The target was a DsrE family protein, with the sequence: MSGTADSDVDSLGIVLETADPERAWNAFRLGITALEDGKDVSVFLLGEGVEAEEITDHDEFDVRARMEAFDEAGGQLLACGTCLEIRNSEGSDVCPVSTMSDLLDVVTTSDRVLTIG

The starting nanobody, numbered sequentially along its chain, was: QVQLVESGGGLVQAGGSLRLSCAASERKANFQYMGWFRQAPGKEREFVAAIARRDGSTDYADSVKGRFTISRDNNKNTISLQMNSLKPEDTAVYYCAATRLPIPPLTERRARHWGQGTQVTVSS

All structures and binding effects described here were computed, and only experiments could confirm them.

## Variant 1: position 109

R109Y lowered computed binding. In the binder's CDR3, R109 had formed a salt bridge with target D71 and packed against D71, E72 and G74. The variant could not be placed reliably, perhaps because a neutral ring cannot pair with this acidic patch. The starting design remained the incumbent, the best design so far.

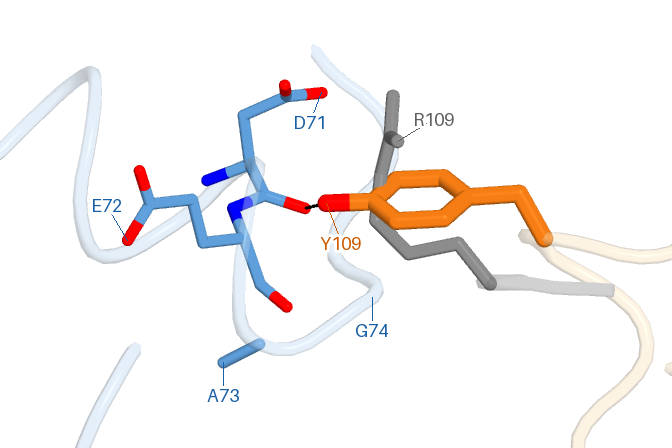
R109Y beside target D71, E72 and G74, with the old side chain gray, the new one orange and target residues blue. These views use one predicted model apiece and draw its polar contacts as dashes; only those that persist from model to model count as bonds in the text.

## Variant 2: positions 30, 100 and 110

With N30P+R100H+R110Y, computed binding went down. Binder H100 kept the packing and backbone hydrogen bond of R100 but lost its salt bridges to target D10 and D40, while Y110 lost the bridge to target D71. P30 made no steady contact. A new hydrogen bond from binder T99 to target D40 apparently did not compensate for the lost charge pairing.

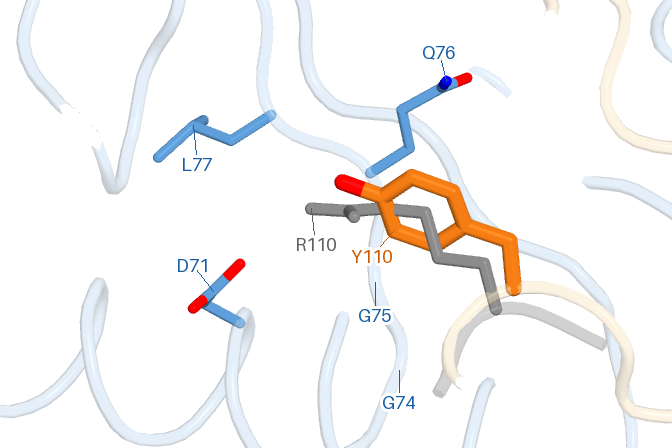
R110Y near target D71, G74, G75 and Q76.

## Variant 3: positions 30, 99 and 103

Computed binding fell sharply for N30S+T99S+I103S, and no reliable pose emerged. Binder N30 and T99 had only grazed the target, whereas I103 had packed against target Q76, L78, D102 and D105. Shrinking it to a polar serine was the likeliest cause, though it was not tested alone.

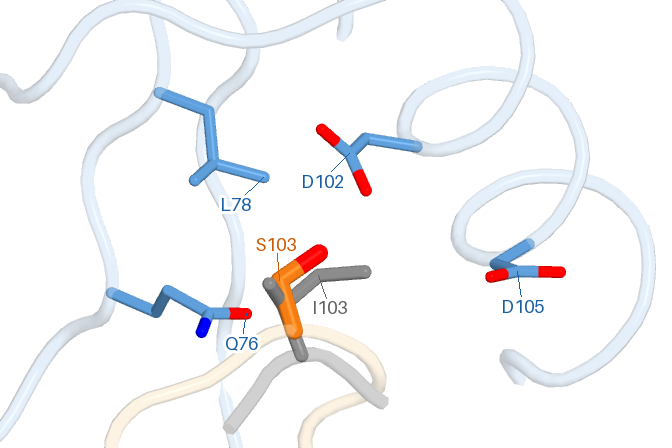
I103S among target Q76, L78, D102 and D105.

## Variant 4: positions 54, 101 and 109

R54H+L101H+R109H reduced computed binding and left the pose uncertain. Binder R54, in CDR2, had paired with target D105, and R109 with target D71; histidine, shorter and mostly neutral, is a poor substitute in salt bridges. Binder L101 had rested on target D40, V41 and Q76. The individual effects could not be separated.

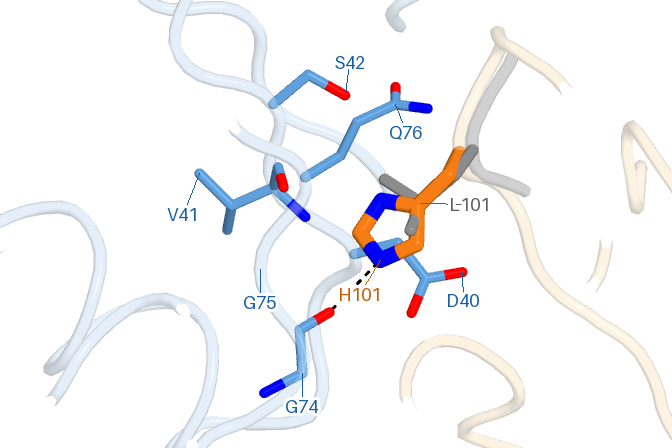
L101H beside target D40, V41 and Q76.

## Variant 5: positions 102 and 112

P102K+R112E drove computed binding far down, with no dependable pose. Binder P102 had packed against target D105 and V106. Binder R112 had hydrogen-bonded to the backbone of target L35 and A73 and formed a salt bridge with D40, which glutamate would be expected to repel. Either mutation could have been responsible.

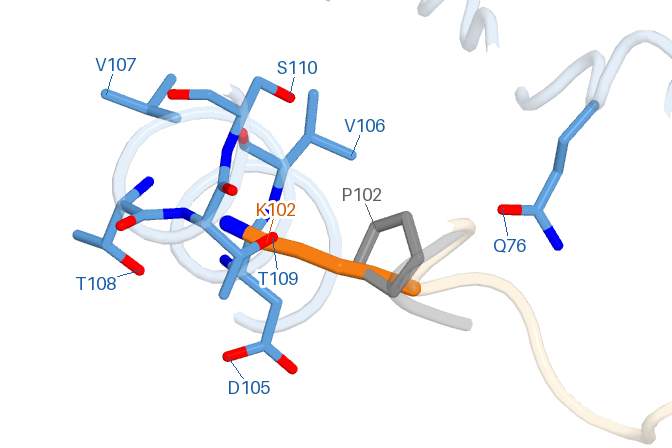
P102K near target D105 and V106, with the variant superposed on the earlier design's pose.

## Variant 6: position 102

P102I alone produced a large drop in computed binding, and the binder's placement became uncertain. Isoleucine is also nonpolar, so hydrophobicity was evidently insufficient. Proline's compact ring probably fitted against target D105 and V106 while restraining the CDR3 backbone.

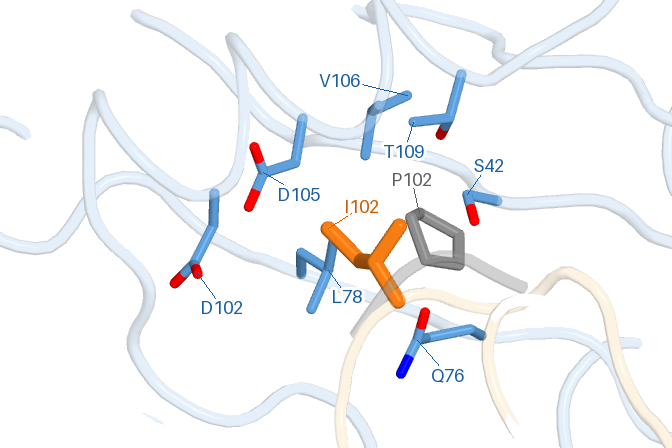
P102I near target D105, V106 and T109.

## Variant 7: positions 102 and 103

Computed binding went down with P102G+I103F, which gave no trustworthy pose. Glycine removed the ring that had touched target V106 and likely loosened the loop, while phenylalanine put a broad, flat group where isoleucine had met target L78.

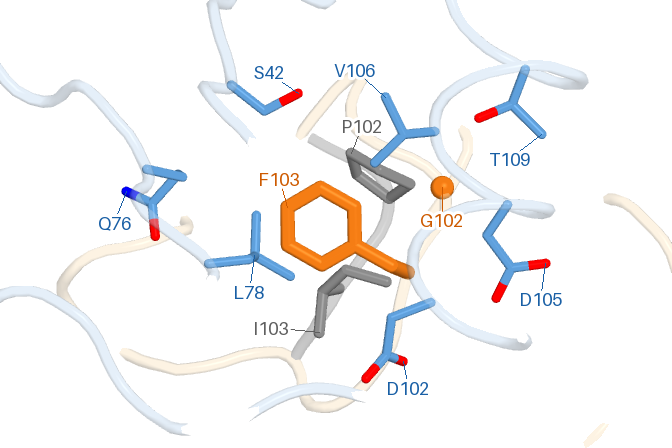
P102G+I103F facing target Q76, L78, D105 and V106.

## Variant 8: position 103

On its own, I103Y cut computed binding steeply. Binder I103 had combined side-chain packing with a backbone hydrogen bond to target Q76, and no convincing arrangement replaced this. Together with the serine and phenylalanine variants, this suggested a site suited to a medium-sized aliphatic group.

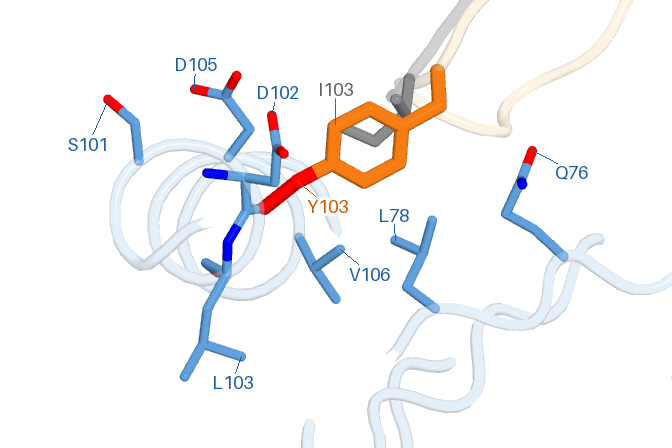
I103Y among target Q76, L78, D102 and D105.

## Variant 9: positions 32, 103 and 109

Q32S+I103H+R109K sent computed binding down by a wide margin, without a settled pose. Serine shortened the CDR1 side chain that had touched target T109, and histidine brought a polar ring to target L78. Lysine preserved the charge facing target D71, but any benefit was obscured by the other mutations.

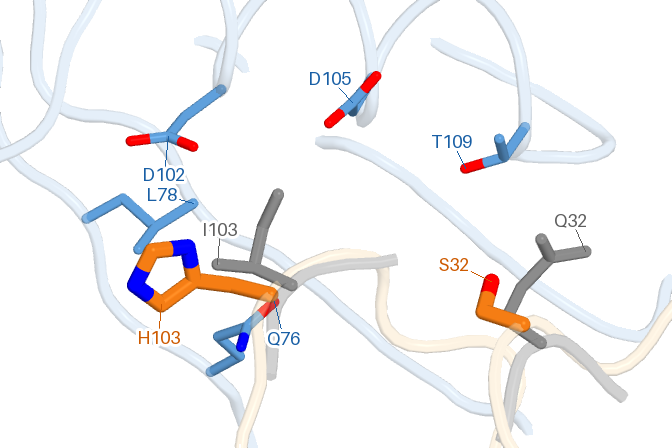
Q32S+I103H with target Q76, L78, D105 and T109.

## Variant 10: positions 101, 102 and 110

For L101I+P102M+R110K, computed binding declined. Binder I101 retained leucine's contacts, and K110 kept the salt bridge to target D71. M102 gained a backbone hydrogen bond to target Q76 but lost the packing on D105 and V106, and binder I103 no longer touched target D102. Removing the proline was thus a plausible, though unisolated, cause.

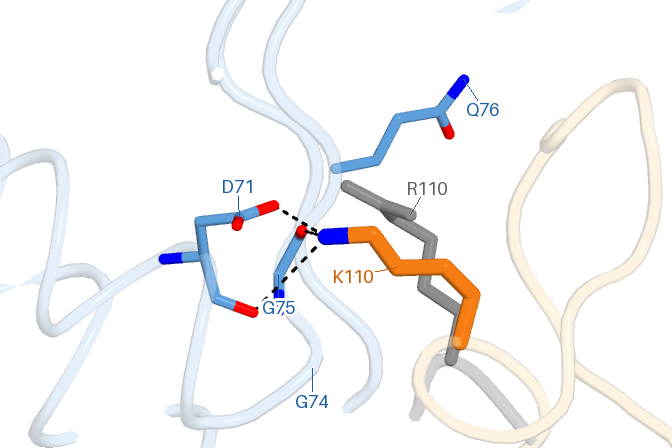
R110K beside target D71, G74, G75 and Q76.

## Variant 11: positions 28 and 101

K28E+L101T raised computed binding and became the incumbent. Binder position 28 made no steady contact before or after, and the smaller, more polar T101 packed against the same target residues as leucine: D40, V41 and Q76. Binder R110 actually lost its contacts with target D71, G74 and G75, suggesting that they were dispensable. The contacts did not explain the gain.

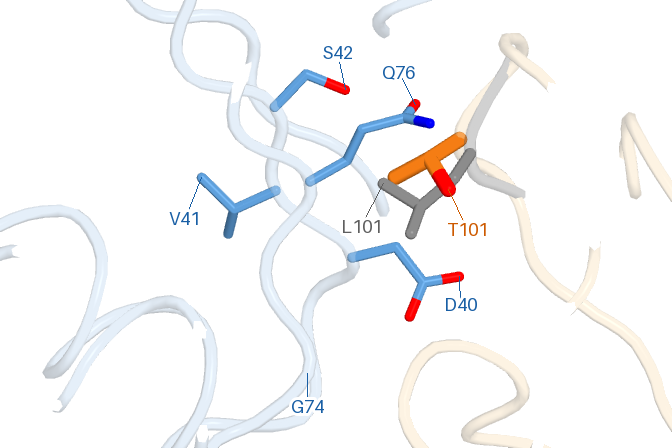
L101T beside target D40, V41 and Q76.

## Variant 12: position 104

Computed binding went up with P104G, which was carried forward. Both proline and glycine at this CDR3 position only brushed target Q76. Added flexibility may have helped the loop settle, but no change in contacts showed this.

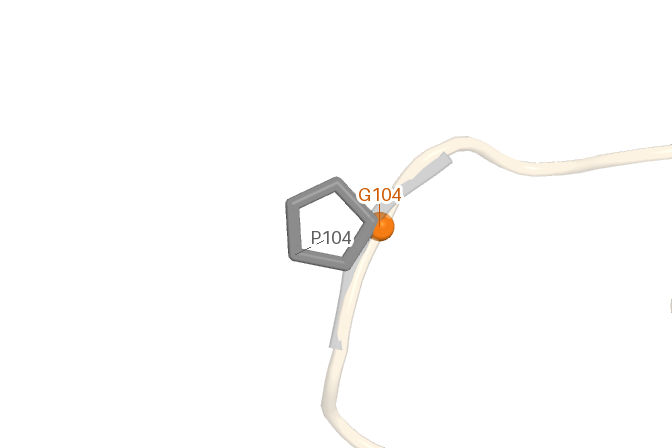
P104G, with no target residue close enough to be drawn.

## Variant 13: positions 26, 33 and 104

E26Q+Y33I+G104P increased computed binding and replaced the incumbent, restoring the original proline. None of the new residues touched the target steadily, although binder H113 gained packing against target D40. The CDR1 mutations may have acted indirectly, and glycine at binder position 104 was evidently not required in their presence.

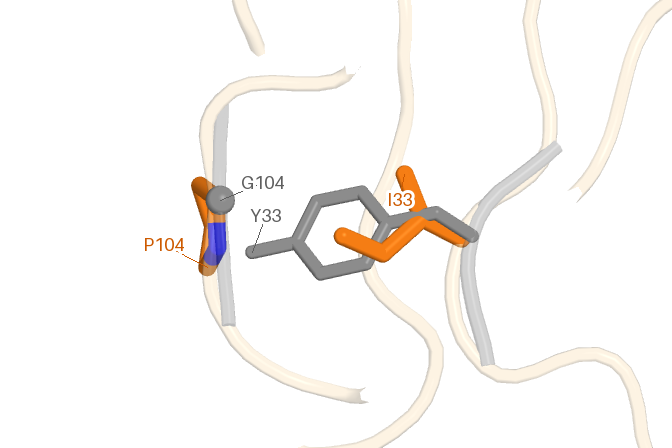
Y33I+G104P, with no target residue near enough to be shown.

## Variant 14: positions 32, 109 and 112

Q32V+R109K+R112K brought computed binding down. V32 lost contact with target T109, and K109 kept the salt bridge to target D71 but not the hydrogen bond to its backbone. K112 held only the backbone of target A73, giving up arginine's contacts with L35, K39, D40 and G74. Charge alone seemed insufficient, perhaps because arginine's guanidinium group can reach several acceptors at once.

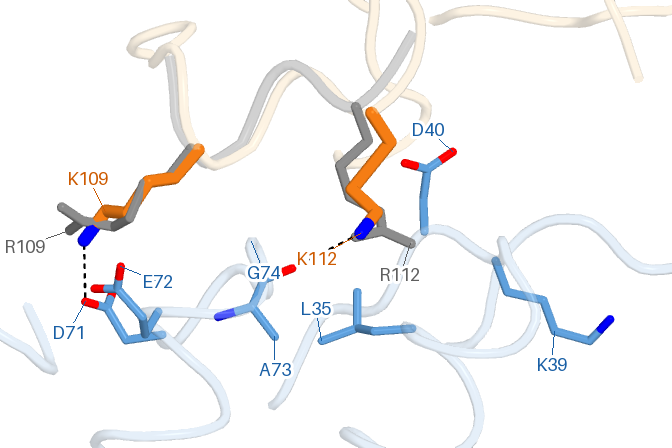
R109K+R112K with target L35, K39, D40, D71, E72 and A73.

## Variant 15: position 102

A large fall in computed binding followed P102Y, for which no credible pose was found. The bulky aromatic group apparently could not reproduce proline's fit against target D105 and V106 or its restraint on the loop, consistent with the earlier substitutions here.

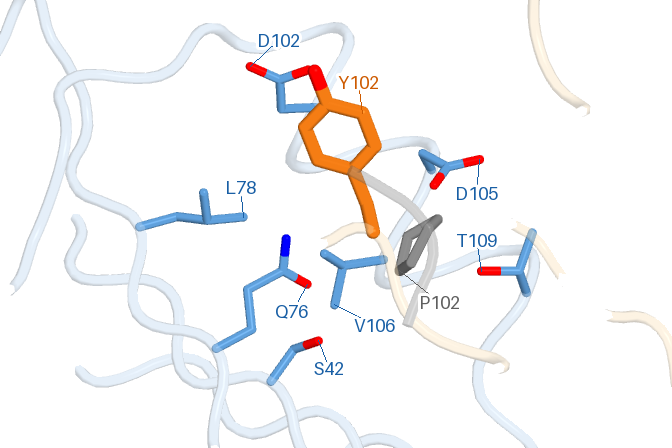
P102Y near target D105, V106 and T109.

## Variant 16: positions 103 and 109

I103P+R109E lowered computed binding substantially. Binder P103 still packed against target Q76 and L78 but lost D102 and D105, along with the backbone hydrogen bond to Q76; proline has no amide hydrogen to donate. Binder E109 lost the contacts with target D71 and E72, as expected for like charges, and merely grazed G74.

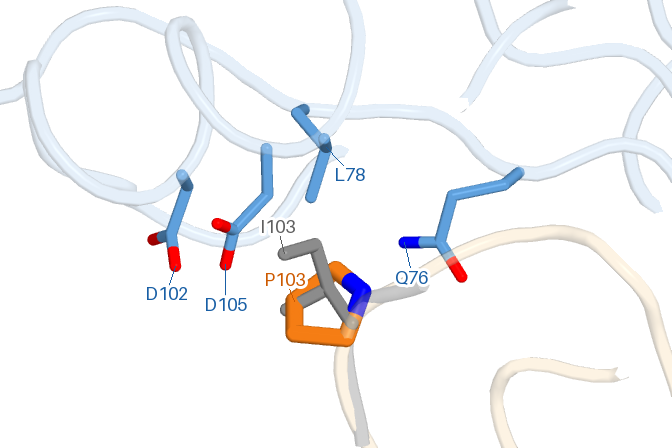
I103P among target Q76, L78, D102 and D105.

## Variant 17: positions 99, 102 and 109

With T99L+P102N+R109M, computed binding dropped greatly and the pose was unresolved. Leucine enlarged a binder residue that had only skimmed target D40, asparagine replaced the proline against target V106, and methionine removed the charge facing target D71. Their separate contributions remained unknown.

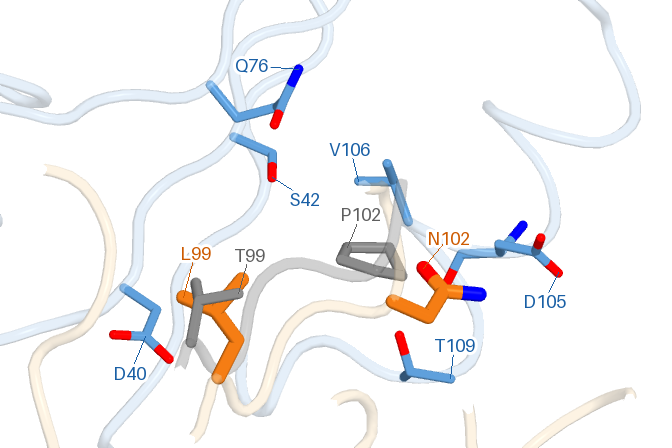
T99L+P102N near target D40, D105 and V106.

## The final design and the target's preferences

The best design was variant 13, carrying E26Q+K28E+Y33I+L101T relative to the start. Its computed binding was far stronger, and its interface was predicted with confidence.

Its sequence was: QVQLVESGGGLVQAGGSLRLSCAASQREANFQIMGWFRQAPGKEREFVAAIARRDGSTDYADSVKGRFTISRDNNKNTISLQMNSLKPEDTAVYYCAATRTPIPPLTERRARHWGQGTQVTVSS

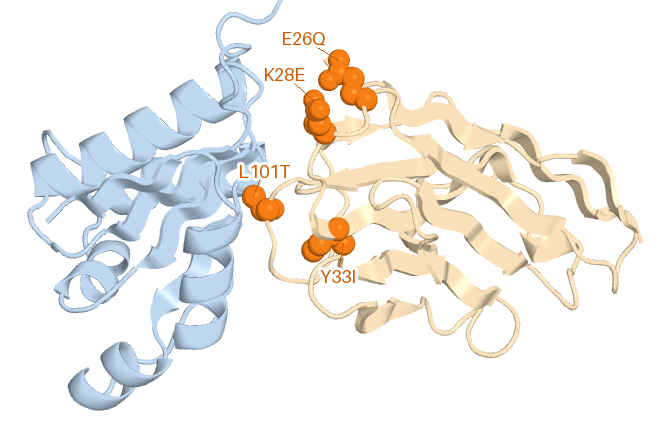
The final complex, with the target pale blue, the binder pale orange and side chains differing from the start as orange spheres.

The predictions favored an interface carried mainly by CDR3. At its core were binder P102, a compact, rigid ring against target D105 and V106, and I103, an aliphatic side chain against target L78 with a backbone hydrogen bond to Q76. Every variant that replaced either had lower computed binding. Threonine was sufficient at binder position 101.

Around this core, the predictions favored arginines facing acidic target residues: binder R54 at D105, R100 and R112 at D40, and R109 at D71. Only R109 was tested alone. Binder Q32 added packing on target T109, while R110 and H113 hydrogen-bonded to target Q76 and D40, respectively.

The predictions argued against aromatic groups at binder positions 102, 103 and 109, and against removing or reversing the positive charges at 100, 109 and 112. The modelled gains came from leaving these anchors intact while varying binder position 101 and residues with little or no direct target contact.